# Design review: a nanobody against Non-SMC mitotic condensation complex subunit 1

The target is bacterial Non-SMC mitotic condensation complex subunit 1, possibly one domain of it: MNEIILKLKDKDDKAAYEYSKILRAESAESDKYLHMIPEFAGMLDDKSSYVRTRAFLLICNQARWAKDGQLAEFFDRMSALLYDSKPTVVRQCLQALHEVALYRSEMTDMIIDAVDKIDVSKYKDSISPLIEKDIKELMKVLG

The starting nanobody, numbered sequentially like the target: QVQLQESGGGLVQPGGSLRLSCAASGTNIRLLYLGWYRQAPGKERELVASIFWGGGARYAESVEGRFTISRDNVKNTLYLQMNSLKPEDTAMYYCRDEIYDSWGQGTQVTVSS

Folding the sequences together gives this model.
């Protein structure tokens, strides 16, 4: 298993989170982790919601470096997190998709289709409006 | 430019039914957060129904059980099925999108014996 993947899945969640922030900051500066999209995608179905979310965010952070098809190939697997039982996963993933929308205009229809299927009514009344707000903000960027 | 055009209003007897349509143009209706509003003479505009992504809906208490909001993504059209109409449902009905703060011109519904 890749050492980077091991650190992102560390039992010490605080350490894994801090490590993920370093990778995300470095991804803003260069294509250093672009080649790792398949490995990050392998984490999308992890039993830990923290690990699943990190994977999604890291893949989205490659959007500015990716070529046509590099993210789109994995989008079906990524989109599963938009229907996650935990609303915090859904909200973070919706926010992360702004970068994909900005740099990967060819993925716009894919994102719209996936987001249109989100059933906000399955979450508590106190939370559904927050997810609705996140979707409204993303749809503005996509339109 | 998002544009919304309502149709389907008219004069109907109490207990009757009407179906309102709101055709969206200039964008994919899936990008919009849509609802129906109404304004009776001398009253403020009020929310009647709204529809969410995933097909969920909210209704004003006064219309719940009688009205149904729906969206057809292929036709790019929002609908309001109004059953068991009452004189107090008489109003100008508007389609609105909250994303771009766009309003249609309205369609008049008059319920009169």
């Amino acid at each position: 298993m890749n050492e980077i993947i091991l650190k992102l899945k560390d039992k010490d969640d605080k350490a894994a989170y801090e490590y993920s922030k370093i990778l995300r900051a470095e991804s803003a500066e260069s294509d250093k982790y672009l080649h790792m999209i398949p490995e990050f995608a392998g984490m999308l179905d992890d039993k830990s919601s923290y690990v699943r979310t990190r994977a999604f965010l890291l893949i989205c952070n490659q959007a500015r470096w990716a070529k046509d098809g590099q993210l789109a190939e994995f989008f079906d697997r990524m989109s599963a997190l938009l229907y996650d039982s935990k609303p915090t996963v859904v909200r973070q993933c919706l926010q992360a998709l702004h970068e994909v929308a900005l740099y990967r205009s060819e993925m716009t229809d894919m994102i719209i289709d996936a987001v249109d299927k989100i059933d906000v009514s399955k979450y508590k009344d106190s939370i559904s409006p927050l997810i609705e707000k996140d979707i409204k903000e993303l749809m503005k960027v996509l339109g | 430019q998002v544009q919304l055009q309502e149709s389907g209003g008219g004069l109907v007897q109490p207990g009757g039914s009407l179906r309102l349509s709101c055709a969206a143009s200039g964008t994919n209706i899936r990008l919009l957060y849509l609802g129906w509003y109404r304004q009776a003479p001398g009253k403020e505009r009020e929310l009647v129904a709204s529809i969410f992504w995933g097909g969920g809906a909210r209704y004003a208490e006064s219309v719940e059980g009688r009205f149904t909001i729906s969206r057809d993504n292929v036709k790019n059209t929002l609908y309001l099925q109004m059953n068991s109409l009452k004189p107090e449902d008489t109003a100008m009905y508007y389609c609105r999108d909250e994303i771009y703060d766009s309003w249609g011109q309205g369609t008049q519904v008059t319920v009169s014996s």

Binding has not been measured; every structure and outcome here is a computational prediction.

## The CDR loops and the target's helices

Step 1. R30H+L31V probably loosens binding, according to the prediction. In the parent (the best design so far), CDR1's R30 forms a salt bridge with target D113, while L31 rests on target I112, M139, L142 and G143. The variant cannot be placed reliably. A mostly neutral histidine may lose the bridge, and valine may fall short of the nonpolar patch.

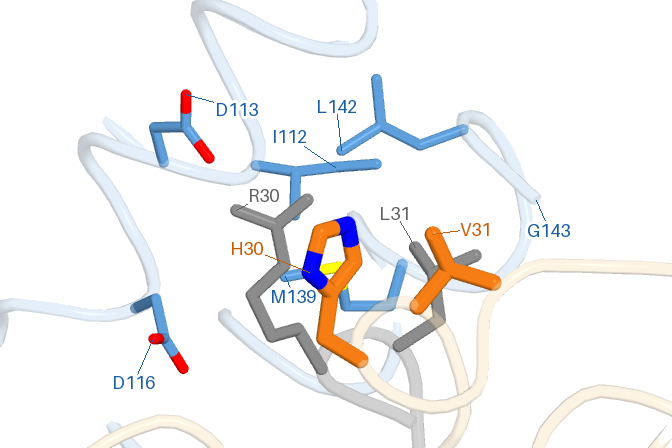
R30H+L31V near target I112, D113, M139 and L142, with old side chains gray, new ones orange and target residues blue. Here and below, any dashes link polar atoms that lie close in one sampled model; the text follows the consensus of the predictions, so the two can differ.

Step 2. The Y33N+W53Y variant's predicted affinity is lower than the parent's. Binder Y33 hydrogen-bonds to target E132, and CDR2's W53 lies against target D116, I135, K136 and M139. No dependable pose emerges for the variant, whose smaller side chains plausibly cover less of this surface.

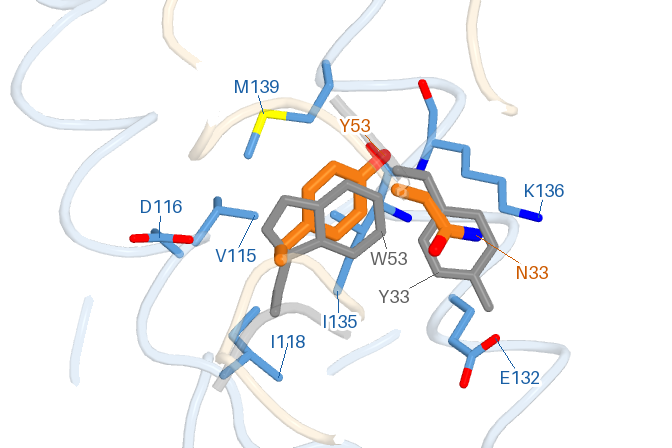
Y33N+W53Y, overlaid on the parent's pose, with target D116, E132, I135, K136 and M139.

Step 3. W53I+I99Y seems to hurt modelled binding. It removes the broad ring of W53 and enlarges CDR3's I99, which sits against target K136 and K140. The variant's placement is uncertain, so lost packing and crowding both remain possible causes.

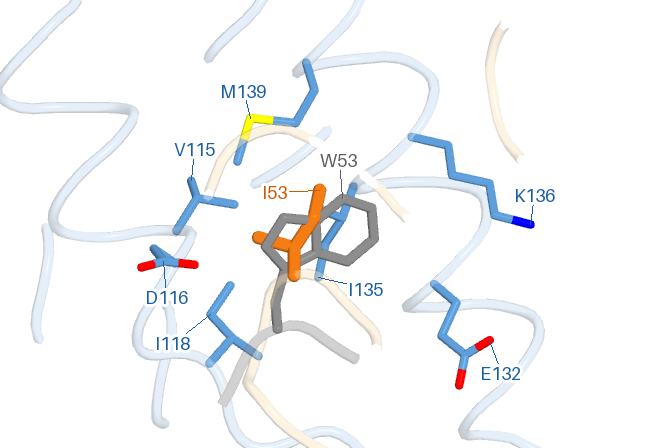
W53I, overlaid on the parent's pose, with target D116, I135, K136 and M139.

Step 4. I99W+Y100Q is expected to leave the nanobody bound less tightly. In the parent, I99 contacts target K136 and K140, while Y100 only grazes target K140 and G143. The new contacts are unresolved. Tryptophan may be too bulky at 99, or the ring at 100 may matter despite its light contact.

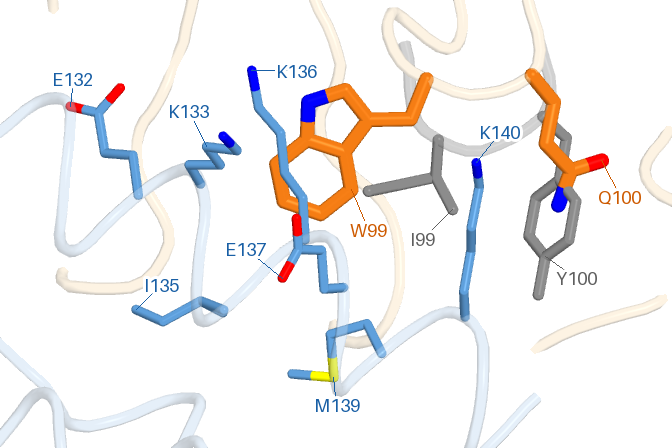
I99W+Y100Q, overlaid on the parent's pose, with target K136, M139 and K140.

Step 5. With G54L, computed affinity falls below the parent's. Binder G54 makes backbone-to-backbone hydrogen bonds with target D116 and I118, and the leucine variant finds no convincing pose. Such a close approach probably needs glycine's small size or its backbone freedom.

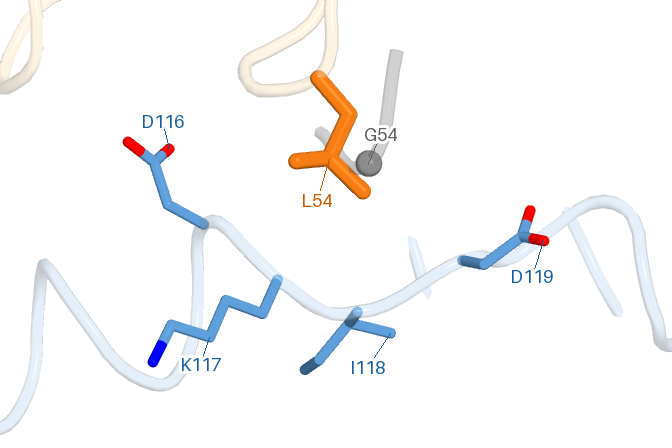
G54L beside target D116, K117, I118 and D119.

Step 6. R30K+L31I seems to help predicted binding. Binder K30 keeps arginine's salt bridge to target D113 and its packing against I112 and D116. Binder I31 retains target I112 and M139 but leaves L142 and G143. Unlike step 1, this pair preserves both positive charge and nonpolar bulk, though the contacts do not explain the gain. Both mutations carry forward.

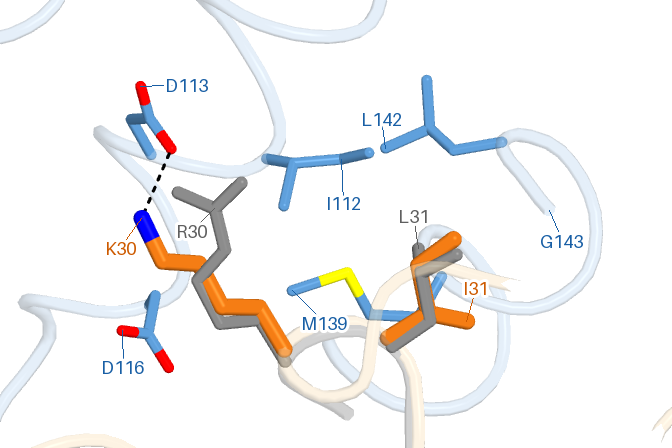
R30K+L31I with target I112, D113, D116 and M139.

Step 7. Y33L+Y100F probably tightens binding, as modelled. Binder Y33 leans on target K136, whereas L33 has no consistent partner. Binder F100 settles against target G143, which tyrosine only brushes. Two salt bridges disappear, binder R58 to target E132 and binder E98 to target K136, so they appear dispensable. Neither mutation can be credited alone, and both enter the parent.

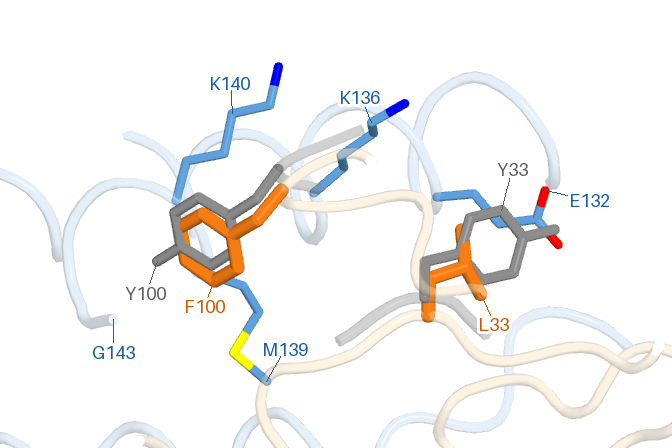
Y33L+Y100F with target E132, K136, M139, K140 and G143.

## CDR2 and the surface around target D116

Step 8. The W53M+G54F variant's predicted affinity is far lower than the parent's. Methionine replaces the flat ring lying on target D116, I135, K136 and M139, and phenylalanine adds bulk where the binder backbone meets target D116 and I118. Either could explain why no reliable complex is found.

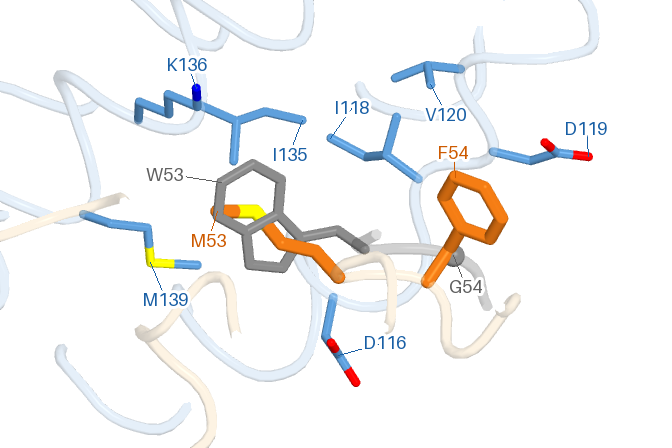
W53M+G54F with target D116, I118, I135 and M139.

Step 9. W53Y+I99D seems to hurt computed binding badly. The ring at binder position 53 shrinks, and a carboxylate replaces the isoleucine lying against target K136 and K140. The variant has no trustworthy pose. An acid beside two lysines looks attractive, but I99 may be using their nonpolar stems, which aspartate would cover poorly.

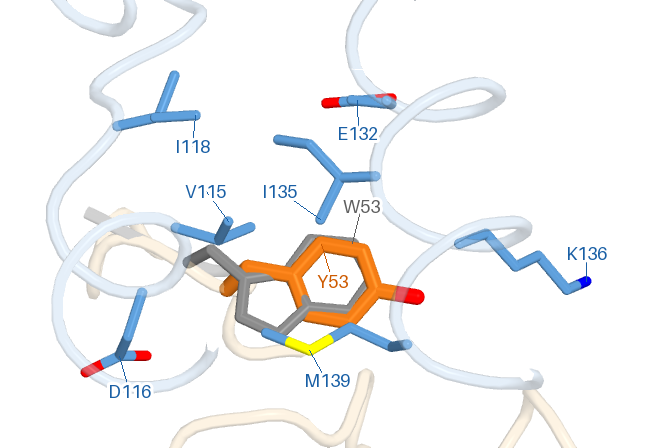
W53Y, overlaid on the parent's pose, with target D116, I135, K136 and M139.

Step 10. F52S is predicted to leave the nanobody bound more tightly. Binder F52 rests on target E132, whereas S52 just skims target D116, and the pose shifts. Binder K30 trades its salt bridge with target D113 for one with D109 and stops packing against D116. Binder I31 exchanges target I112 for L142, and binder W53 gains target I112.

Serine contributes little contact itself, so removing the phenyl ring probably lets the neighboring residues seat better. F52S carries forward.

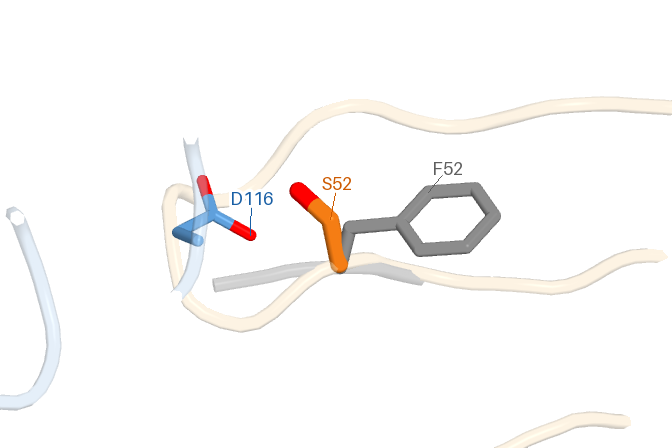
F52S near target D116, with the earlier binder overlaid on the variant's pose.

Step 11. With I31Y+S52A, modelled affinity drops far below the parent's. Binder I31 fits against target M139, L142 and G143, where tyrosine may be too large, and alanine removes the binder hydroxyl near target D116. The variant's position is unresolved, and the two effects cannot be separated.

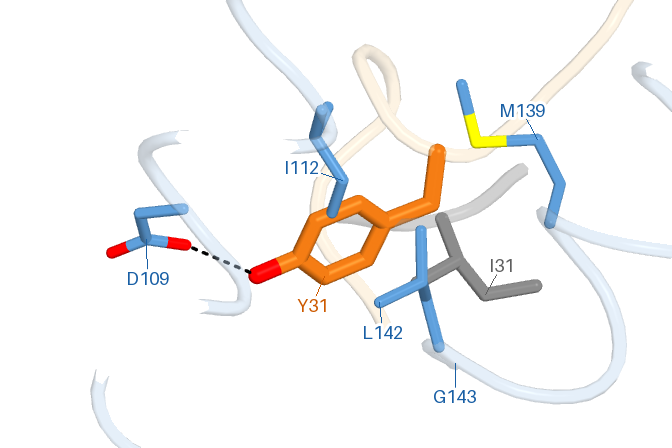
I31Y with target D109, I112, M139, L142 and G143.

Step 12. W53N+E98W seems to do great harm to predicted binding. The parent's W53 now spans target I112, V115, D116, I135 and M139, while its E98 hardly reaches target K136. The variant sits differently: binder N53 makes a backbone hydrogen bond to target Y103, and binder W98 hydrogen-bonds to target Q95 and lies against target H98. These contacts apparently cannot replace those at the original site.

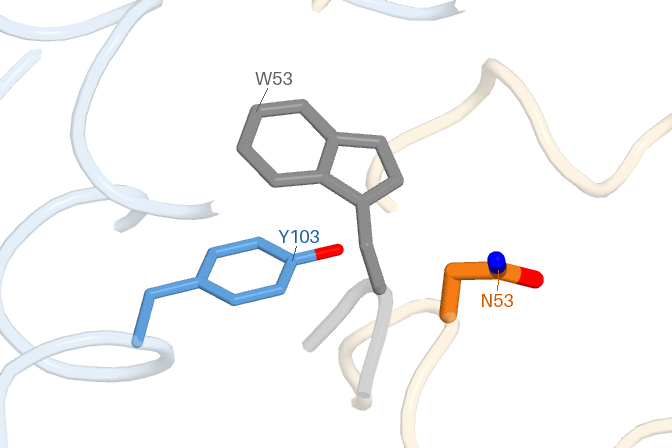
W53N near target Y103, with the earlier binder overlaid on the variant's pose.

Step 13. S52E is expected to leave the nanobody bound much less tightly. Binder S52 lies close to target D116, and the glutamate variant cannot be placed with confidence. Repulsion between the acids is a likely cause, and the longer side chain may also obstruct the seating reached in step 10.

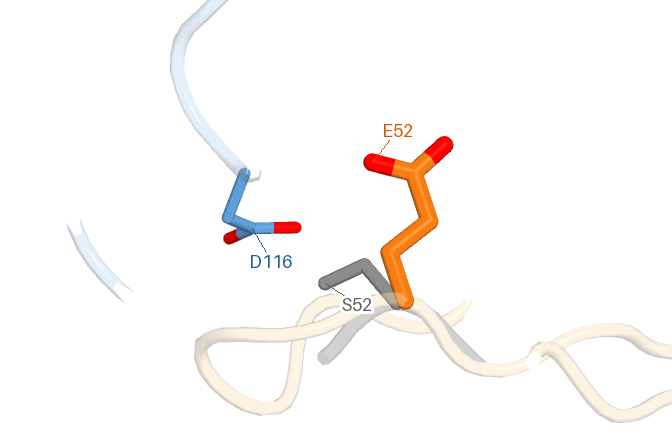
S52E, overlaid on the parent's pose, near target D116.

## The surface around target M139 and K140

Step 14. The F100Y variant's computed affinity is higher than the parent's. Both rings lie against target K140, so the contacts do not explain the difference, though a hydroxyl may suit the polar surroundings of a lysine. This return to the starting residue is kept. The opposite mutation in step 7 comes paired with Y33L and precedes the pose shift, so the results need not conflict.

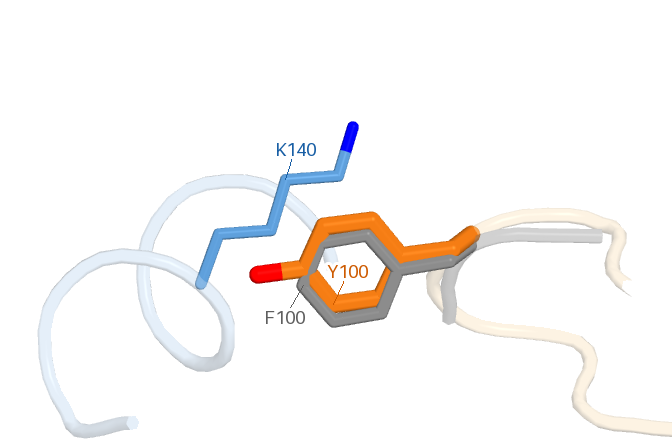
F100Y beside target K140.

Step 15. W53I seems to hurt modelled binding severely. Binder W53 covers target I112, V115, D116, I135 and M139 and makes a backbone hydrogen bond to D116; with isoleucine, no credible pose remains. This step isolates position 53 and suggests that hydrophobicity is not enough without the breadth of the indole ring.

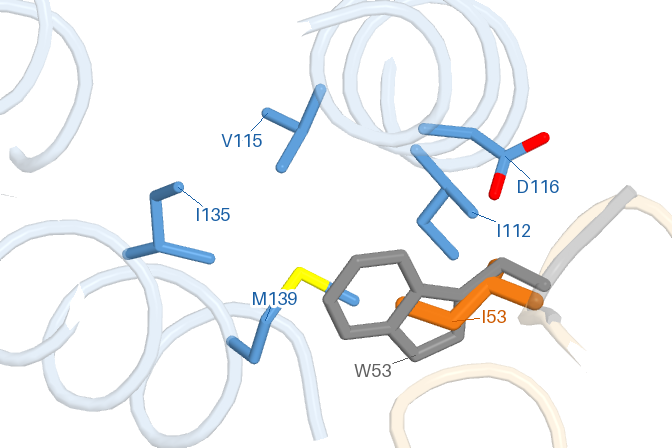
W53I, overlaid on the parent's pose, with target I112, V115, D116, I135 and M139.

Step 16. K30E+I99L is predicted to loosen binding greatly. Binder K30 pairs with target D109, and binder I99 lies across target K136, M139 and K140. The variant's contacts cannot be assigned. Charge reversal beside target D109 is the likelier cause, although the leucine may contribute.

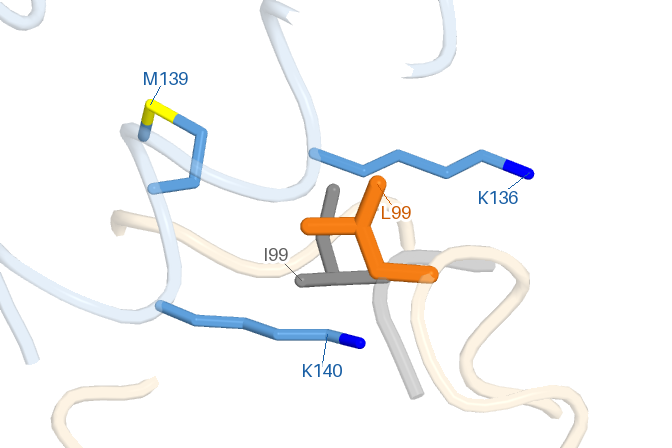
I99L, overlaid on the parent's pose, with target K136, M139 and K140.

Step 17. With E98D+I99L, predicted affinity is lower than the parent's. Binder D98 forms a salt bridge with target K136, which E98 scarcely reaches, and L99 keeps isoleucine's target partners K136, M139 and K140. Binder W53, however, loses target V115, which may outweigh the new bridge. The pose survives I99L here, pointing further to K30E as the main problem in step 16.

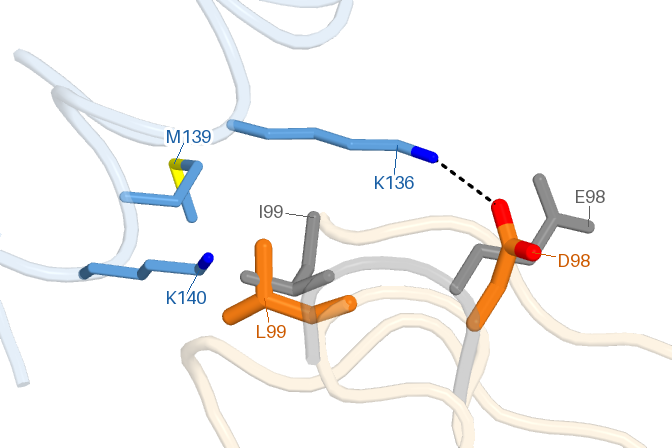
E98D+I99L with target K136, M139 and K140.

## The whole interface

The best design is the one from step 14, carrying R30K+L31I+Y33L+F52S. It has a confidently modelled interface and is predicted to bind far better than the starting nanobody.

Its sequence: QVQLQESGGGLVQPGGSLRLSCAASGTNIKILLLGWYRQAPGKERELVASISWGGGARYAESVEGRFTISRDNVKNTLYLQMNSLKPEDTAMYYCRDEIYDSWGQGTQVTVSS

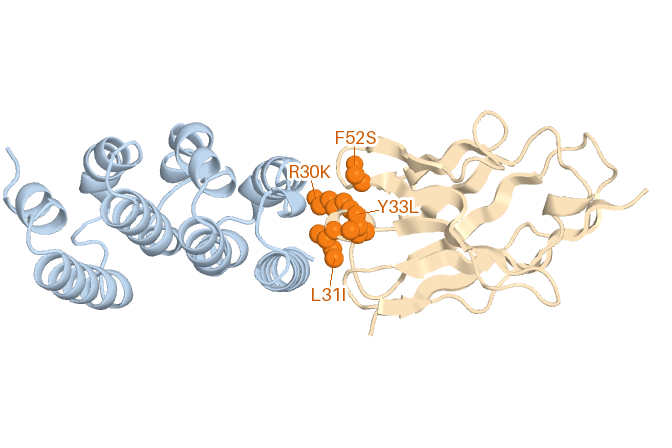
The final complex, with the target pale blue, the binder pale orange and the side chains that differ from the start as orange spheres.

The predictions favor a binder centered on W53, whose ring covers the helical surface formed by target I112, V115, D116, I135 and M139. Beside it, they favor G54 for a backbone hydrogen bond to target D116, and a small, uncharged serine at 52. In CDR1, they favor a positive K30 facing target D109 and a nonpolar I31 against target M139, L142 and G143. In CDR3, they favor I99 across target K136, M139 and K140, with binder Y100 also on K140.

The clearest things to avoid, each shown by a single mutation, are isoleucine in place of W53, a bulky side chain at 54, and glutamate or phenylalanine at 52. Paired mutations also argue, less directly, against other replacements of W53, an acid at 30, a large ring at 31 and changes to I99. Salt bridges to target E132 and K136 appear optional, and the predictions favor preserving the packing around W53 over adding them.